Student: An aspartate flanked by aromatic rings marks this site on a bacterial DUF3791 domain-containing protein.

The target is: MIHCAEKEMDFCIFLIHKLAESWGKSTPEAYKIISDSNILDEYIIPCFDTLHTLGAEYLVEDVTEFVREKGVAL

The starting nanobody is: EVQLVESGGGLVQPGGSLTLSCAASGFTVKRSFVAWYRQAPGKKRELVAGVLPFGTTFYMDSVKGRFTISRDNAKNSVYLQMNSLRAEDTAVYYCAARKIGRNPPDYWGQGTLVTVSS

How do they meet?

Tutor: All structures and effects here come from comparing computed models, not from measurement. With each chain numbered sequentially, that aspartate is target Asp62, which hydrogen-bonds to the binder's CDR2 loop.

Student: What does binder Lys99 to Glu do, at a CDR3 position with no stable contact?

Tutor: Computed binding goes up, making this the running best. Glu99 has no stable contact either, so contacts don't explain the gain.

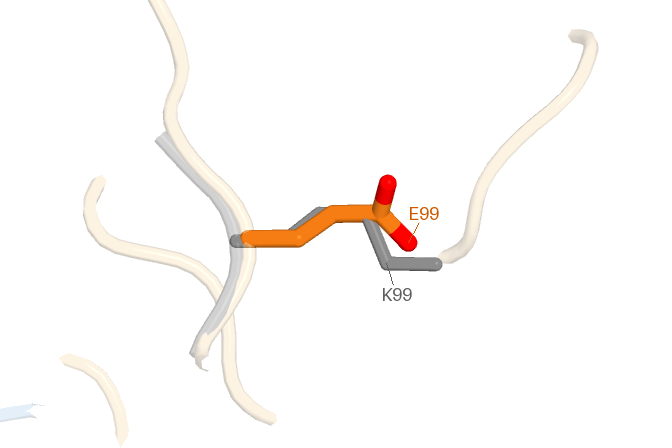
Lys99 to Glu, old side chain gray and new orange; target residues, elsewhere blue, are too distant to draw. Only one of the repeated predictions is pictured each time, with dashes for its possible hydrogen bonds; the discussion ignores those that don't recur across predictions.

Student: And Leu52 to Asp, Pro53 to Lys, Phe54 to Val and Gly101 to Asn? The first three cover target Tyr43, Tyr58, Asp62, Glu65 and Phe66; Gly101 hydrogen-bonds to target Glu42.

Tutor: This design comes out far behind in the prediction, with no reliable placement. Charges probably suit that aromatic patch poorly, though no mutation is isolated.

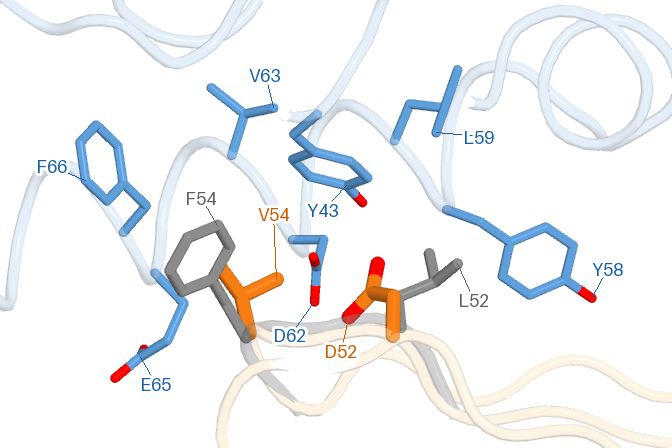
Phe54 to Val and Leu52 to Asp, overlaid near target Tyr58, Asp62 and Phe66.

Student: Arg98 hydrogen-bonds to target Pro46's backbone and rests against Cys47. What about Arg98 to Gln?

Tutor: Computed binding goes down. Gln98 only grazes both, perhaps because it is shorter.

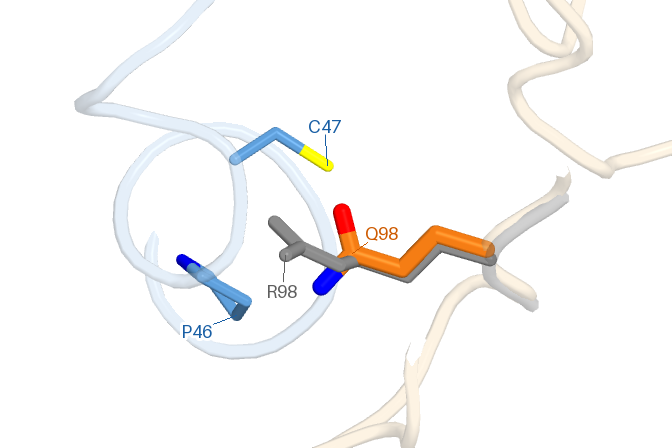
Arg98 to Gln beside target Pro46 and Cys47.

Student: How about Phe33 to Leu, Phe54 to Ala and Ile100 to Leu? Phe33 in CDR1 touches target Cys47 and Thr50; Phe54 touches Tyr43, Asp62, Glu65 and Phe66; Ile100 touches Glu42.

Tutor: The design comes out ahead in the prediction, and all three are kept. Leu33 holds the same contacts. Ala54 gives up target Tyr43, while Leu100 reaches Tyr43 and Phe66. Binder Arg31 and Pro53 also gain Phe66, so removing the ring at 54 may let neighbours close in.

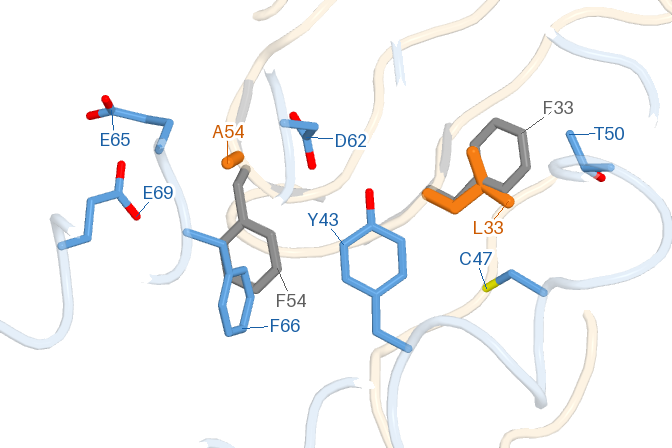
Phe54 to Ala and Phe33 to Leu with target Cys47, Thr50, Asp62 and Phe66.

Student: What of Leu33 to Val, Phe58 to Arg and Arg98 to Thr? On the target, Leu33 meets Cys47 and Thr50, Phe58 covers Leu54 and Tyr58, and Arg98 bonds to Pro46.

Tutor: Computed binding goes down sharply, and the pose is uncertain. Trading a ring for a charge against hydrophobic residues may contribute.

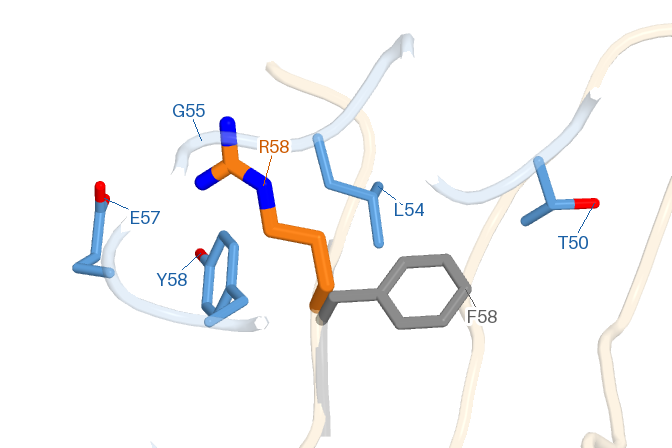
Phe58 to Arg, overlaid near target Leu54 and Tyr58.

Student: And Leu33 to Asp alone, against target Cys47 and Thr50?

Tutor: It falls far behind in the prediction, without a dependable pose. This spot apparently favors nonpolar packing, and burying a carboxylate is costly.

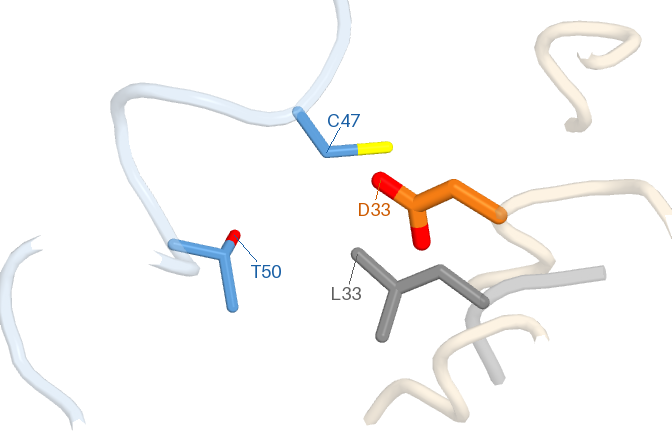
Leu33 to Asp beside target Cys47 and Thr50.

Student: What about Ala54 to Pro, Leu100 to Ile and Gly101 to Ala? The backbones at 54 and 101 bond to target Asp62 and Glu42, and Leu100 lies against Tyr43 and Phe66.

Tutor: Computed binding goes far down, with no clear arrangement. Proline lacks a backbone hydrogen to donate, and alanine restricts turns that glycine allows; either could matter.

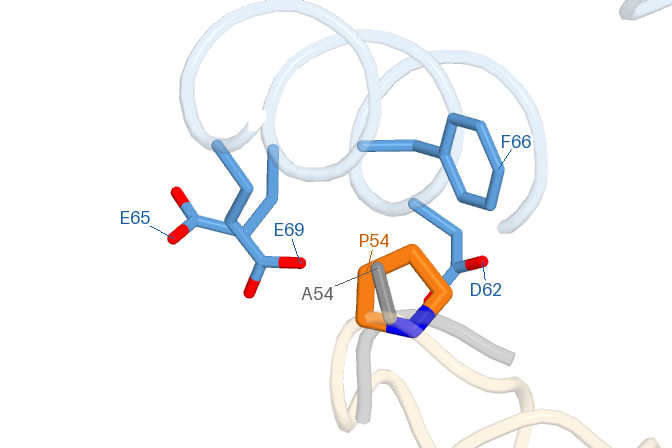
Ala54 to Pro, overlaid near target Asp62, Glu65 and Phe66.

Student: Consider Leu33 to Met, Pro53 to Ile, Gly55 to Ser and Leu100 to Phe. Leu33 meets target Cys47 and Thr50, Gly55 bonds to Asp62, and the others share Tyr43 and Phe66.

Tutor: That comes out behind in the prediction. Met33 adds target Leu51, Ile53 bonds to Asp62, and Phe100 adds Ile39 and Glu42. But binder Thr56, Arg98 and Arg102 each lose a contact, suggesting that extra bulk displaces other parts of the interface.

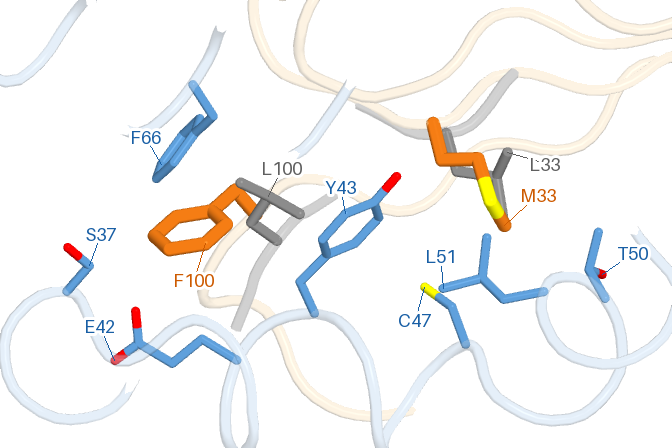
Leu100 to Phe and Leu33 to Met with target Tyr43, Cys47, Leu51 and Phe66.

Student: And Thr57 to Ser, Phe58 to Trp, Leu100 to Asp and Gly101 to Arg? Thr57 brushes target Tyr58, which Phe58 covers; the CDR3 pair meets Glu42, Tyr43 and Phe66.

Tutor: Computed binding goes down steeply, leaving no trustworthy pose. Aspartate facing two aromatic rings is one plausible cause.

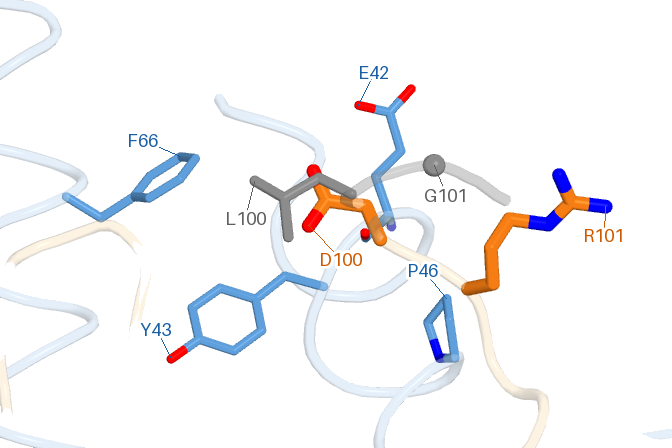
Leu100 to Asp and Gly101 to Arg, overlaid near target Glu42, Tyr43 and Phe66.

Student: How do Thr57 to Pro, Arg98 to Gln, Pro104 to Ser and Asp106 to Met fare? Thr57 skims target Tyr58, Arg98 and Pro104 contact Pro46, and Asp106 has no stable partner.

Tutor: They come out ahead in the prediction and join the running best. Pro57 still skims Tyr58, Gln98 bonds to target Pro46 and touches Cys47, Ser104 loses contact, and Met106 grazes Thr50. Binder framework residues Tyr37 and Leu47 now engage Thr50, and binder Tyr59's backbone bonds to target Tyr58. Since Gln98 alone fell behind earlier, the new surroundings may seat the binder differently.

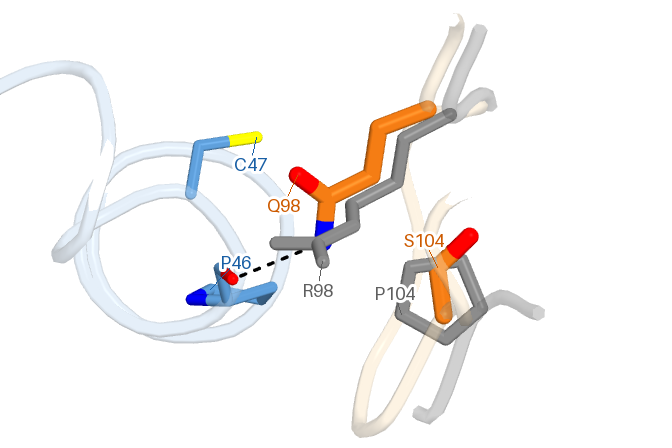
Arg98 to Gln and Pro104 to Ser beside target Pro46 and Cys47.

Student: What about Arg31 to Lys, Leu52 to Ala and Leu100 to His? Arg31 pairs with target Glu69; Leu52 contacts Leu54, Tyr58 and Asp62; Leu100 meets Tyr43 and Phe66.

Tutor: The prediction puts this far behind, with placement unresolved. Losing both leucines probably removes important hydrophobic packing.

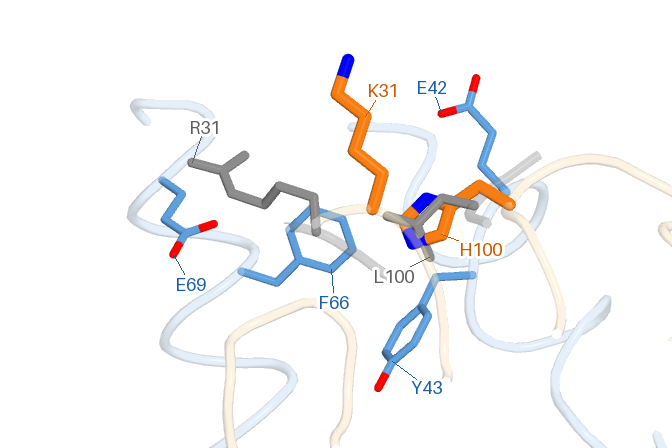
Leu100 to His and Arg31 to Lys with target Tyr43, Phe66 and Glu69.

Student: And Leu52 to Lys, Thr56 to Asn and Phe58 to Leu? All three touch target Tyr58, and Thr56 also hydrogen-bonds to Asp62.

Tutor: Computed binding goes down heavily, and no convincing pose emerges. Both the packing around Tyr58 and the bonds to Asp62 may suffer.

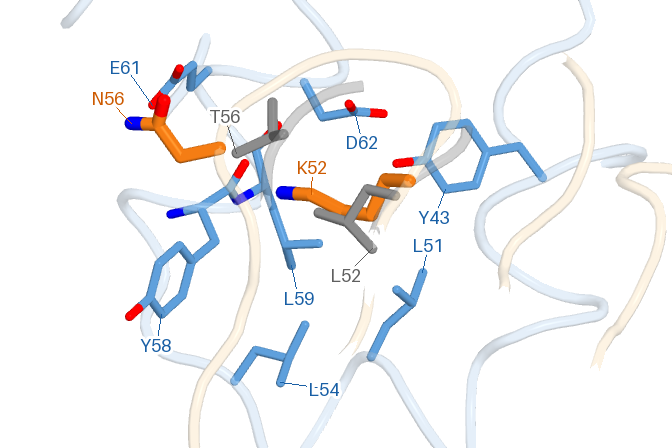
Leu52 to Lys and Thr56 to Asn, overlaid near target Tyr58 and Asp62.

Student: Take Arg31 to Asn, Leu33 to Val, Leu52 to Arg and Arg102 to Asn. The arginines form salt bridges to target Glu69, Asp41 and Glu42; the leucines' partners include Cys47 and Tyr58.

Tutor: This lands far behind in the prediction, with no settled geometry. Lost salt bridges and disturbed packing could both contribute.

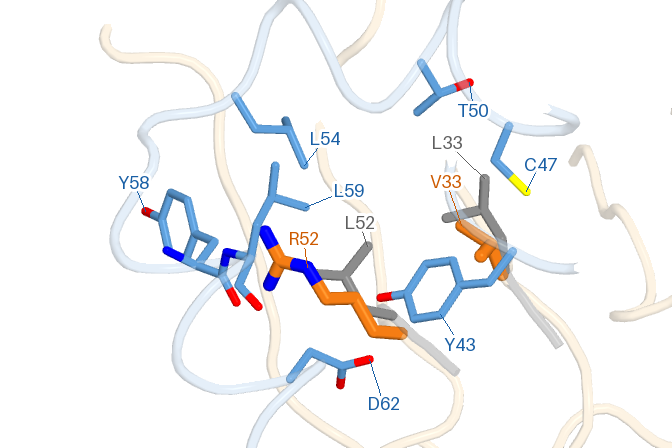
Leu52 to Arg and Leu33 to Val, overlaid near target Cys47, Thr50 and Tyr58.

Student: What does Arg31 to Ile do alone? Arg31 touches target Phe66 besides pairing with Glu69.

Tutor: Computed binding is about level, and the running best keeps Arg31. Ile31 loses the salt bridge and only brushes Phe66, so that bridge seems dispensable.

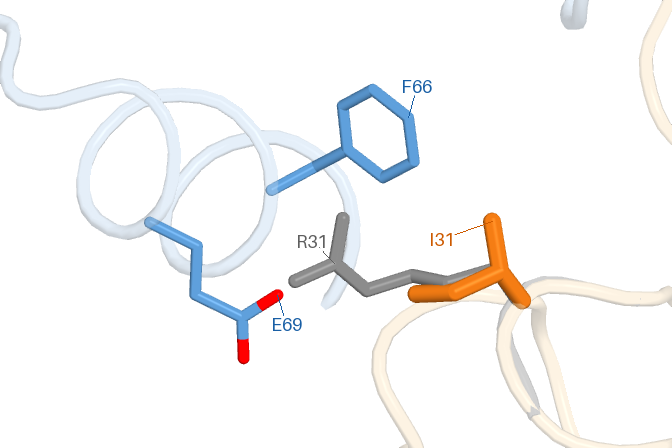
Arg31 to Ile beside target Phe66 and Glu69.

Student: And Leu33 to His, Ala54 to Met, Tyr59 to Phe and Arg102 to Lys? Their target partners include Cys47, Asp62, Tyr58 and Asp41, respectively.

Tutor: Computed binding goes down a long way. His33 bonds to target Thr50 but loses Cys47, Phe59 loses the backbone bond, and Lys102 makes no salt bridges. Met54 keeps its contacts, while binder Pro53 and Thr56 lose some. The cost may be spread across these sites.

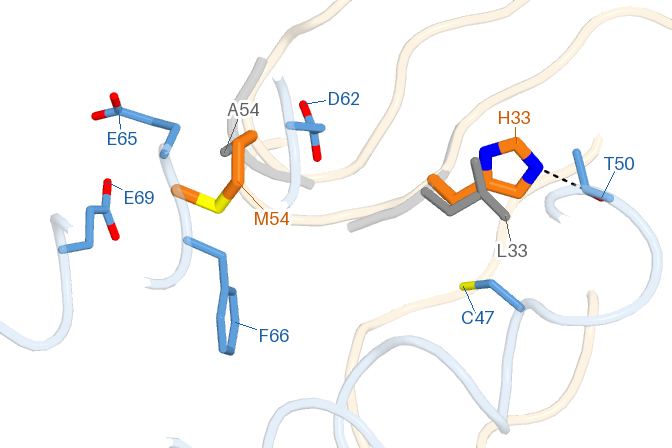
Ala54 to Met and Leu33 to His with target Cys47, Thr50 and Asp62.

Student: How about Leu33 to Asp, Pro53 to Leu, Leu100 to Ile and Gly101 to Glu? These positions touch target Cys47, Thr50, Tyr43, Phe66 and Glu42.

Tutor: The design comes out far behind in the prediction and cannot be placed reliably. Asp33 might suffice, given its earlier effect alone, and Glu101 could repel target Glu42.

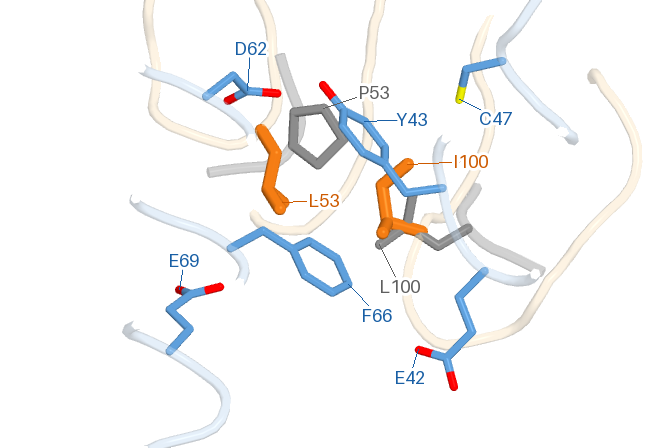
Pro53 to Leu and Leu100 to Ile with target Tyr43 and Phe66.

Student: And Leu52 to His, where leucine sits against target Leu54, Tyr58 and Asp62?

Tutor: Computed binding goes down sharply, with no credible pose. A polar ring probably fits this niche badly, consistent with every other design replacing Leu52.

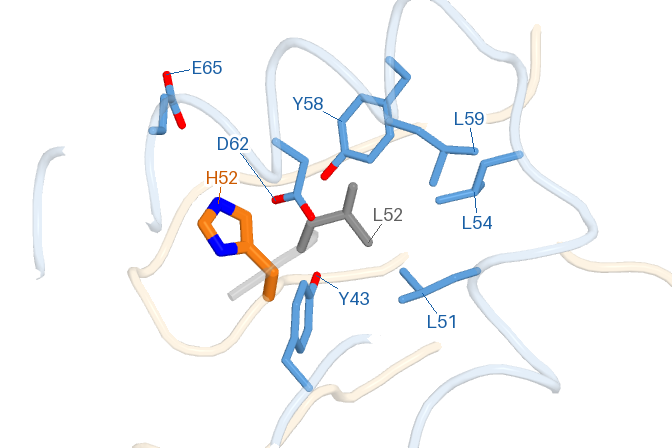
Leu52 to His beside target Leu54, Tyr58 and Asp62.

Student: Which design is best overall?

Tutor: The one carrying Phe33 to Leu, Phe54 to Ala, Thr57 to Pro, Arg98 to Gln, Lys99 to Glu, Ile100 to Leu, Pro104 to Ser and Asp106 to Met. It comes out far ahead of the start in the prediction, with a confidently modelled interface.

Its sequence is: EVQLVESGGGLVQPGGSLTLSCAASGFTVKRSLVAWYRQAPGKKRELVAGVLPAGTPFYMDSVKGRFTISRDNAKNSVYLQMNSLRAEDTAVYYCAAQELGRNSPMYWGQGTLVTVSS

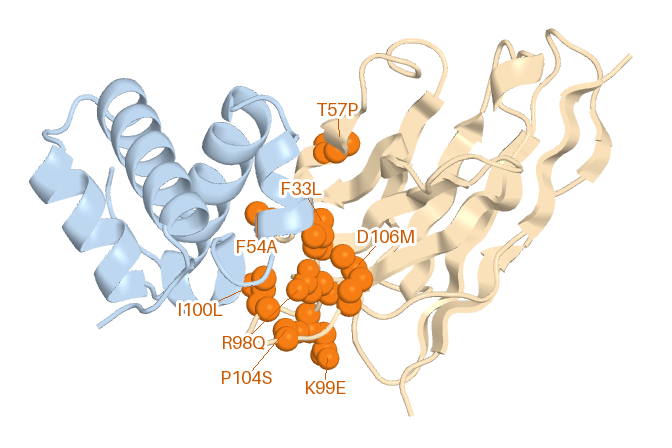
The final complex, target pale blue and binder pale orange, with mutated side chains as orange spheres.

Student: So what does this target want?

Tutor: The predictions favor hydrogen bonds surrounded by nonpolar packing. Binder Ala54, Gly55 and Thr56 bond to target Asp62, while Leu52 and Phe58 cover target Leu54 and Tyr58. Leu33 suits target Cys47 and Thr50, and Pro53 and Leu100 suit Tyr43 and Phe66. Single mutations support Leu33 and Leu52 most directly; the rest is inferred from combinations.

At the acidic edge, the favored designs keep Gly101's backbone bond and Arg102's salt bridging, whereas Arg31's bridge appears optional. Avoid charged or polar replacements for the interface leucines, and be wary of proline at 54 or added bulk that gains local contacts while costing others.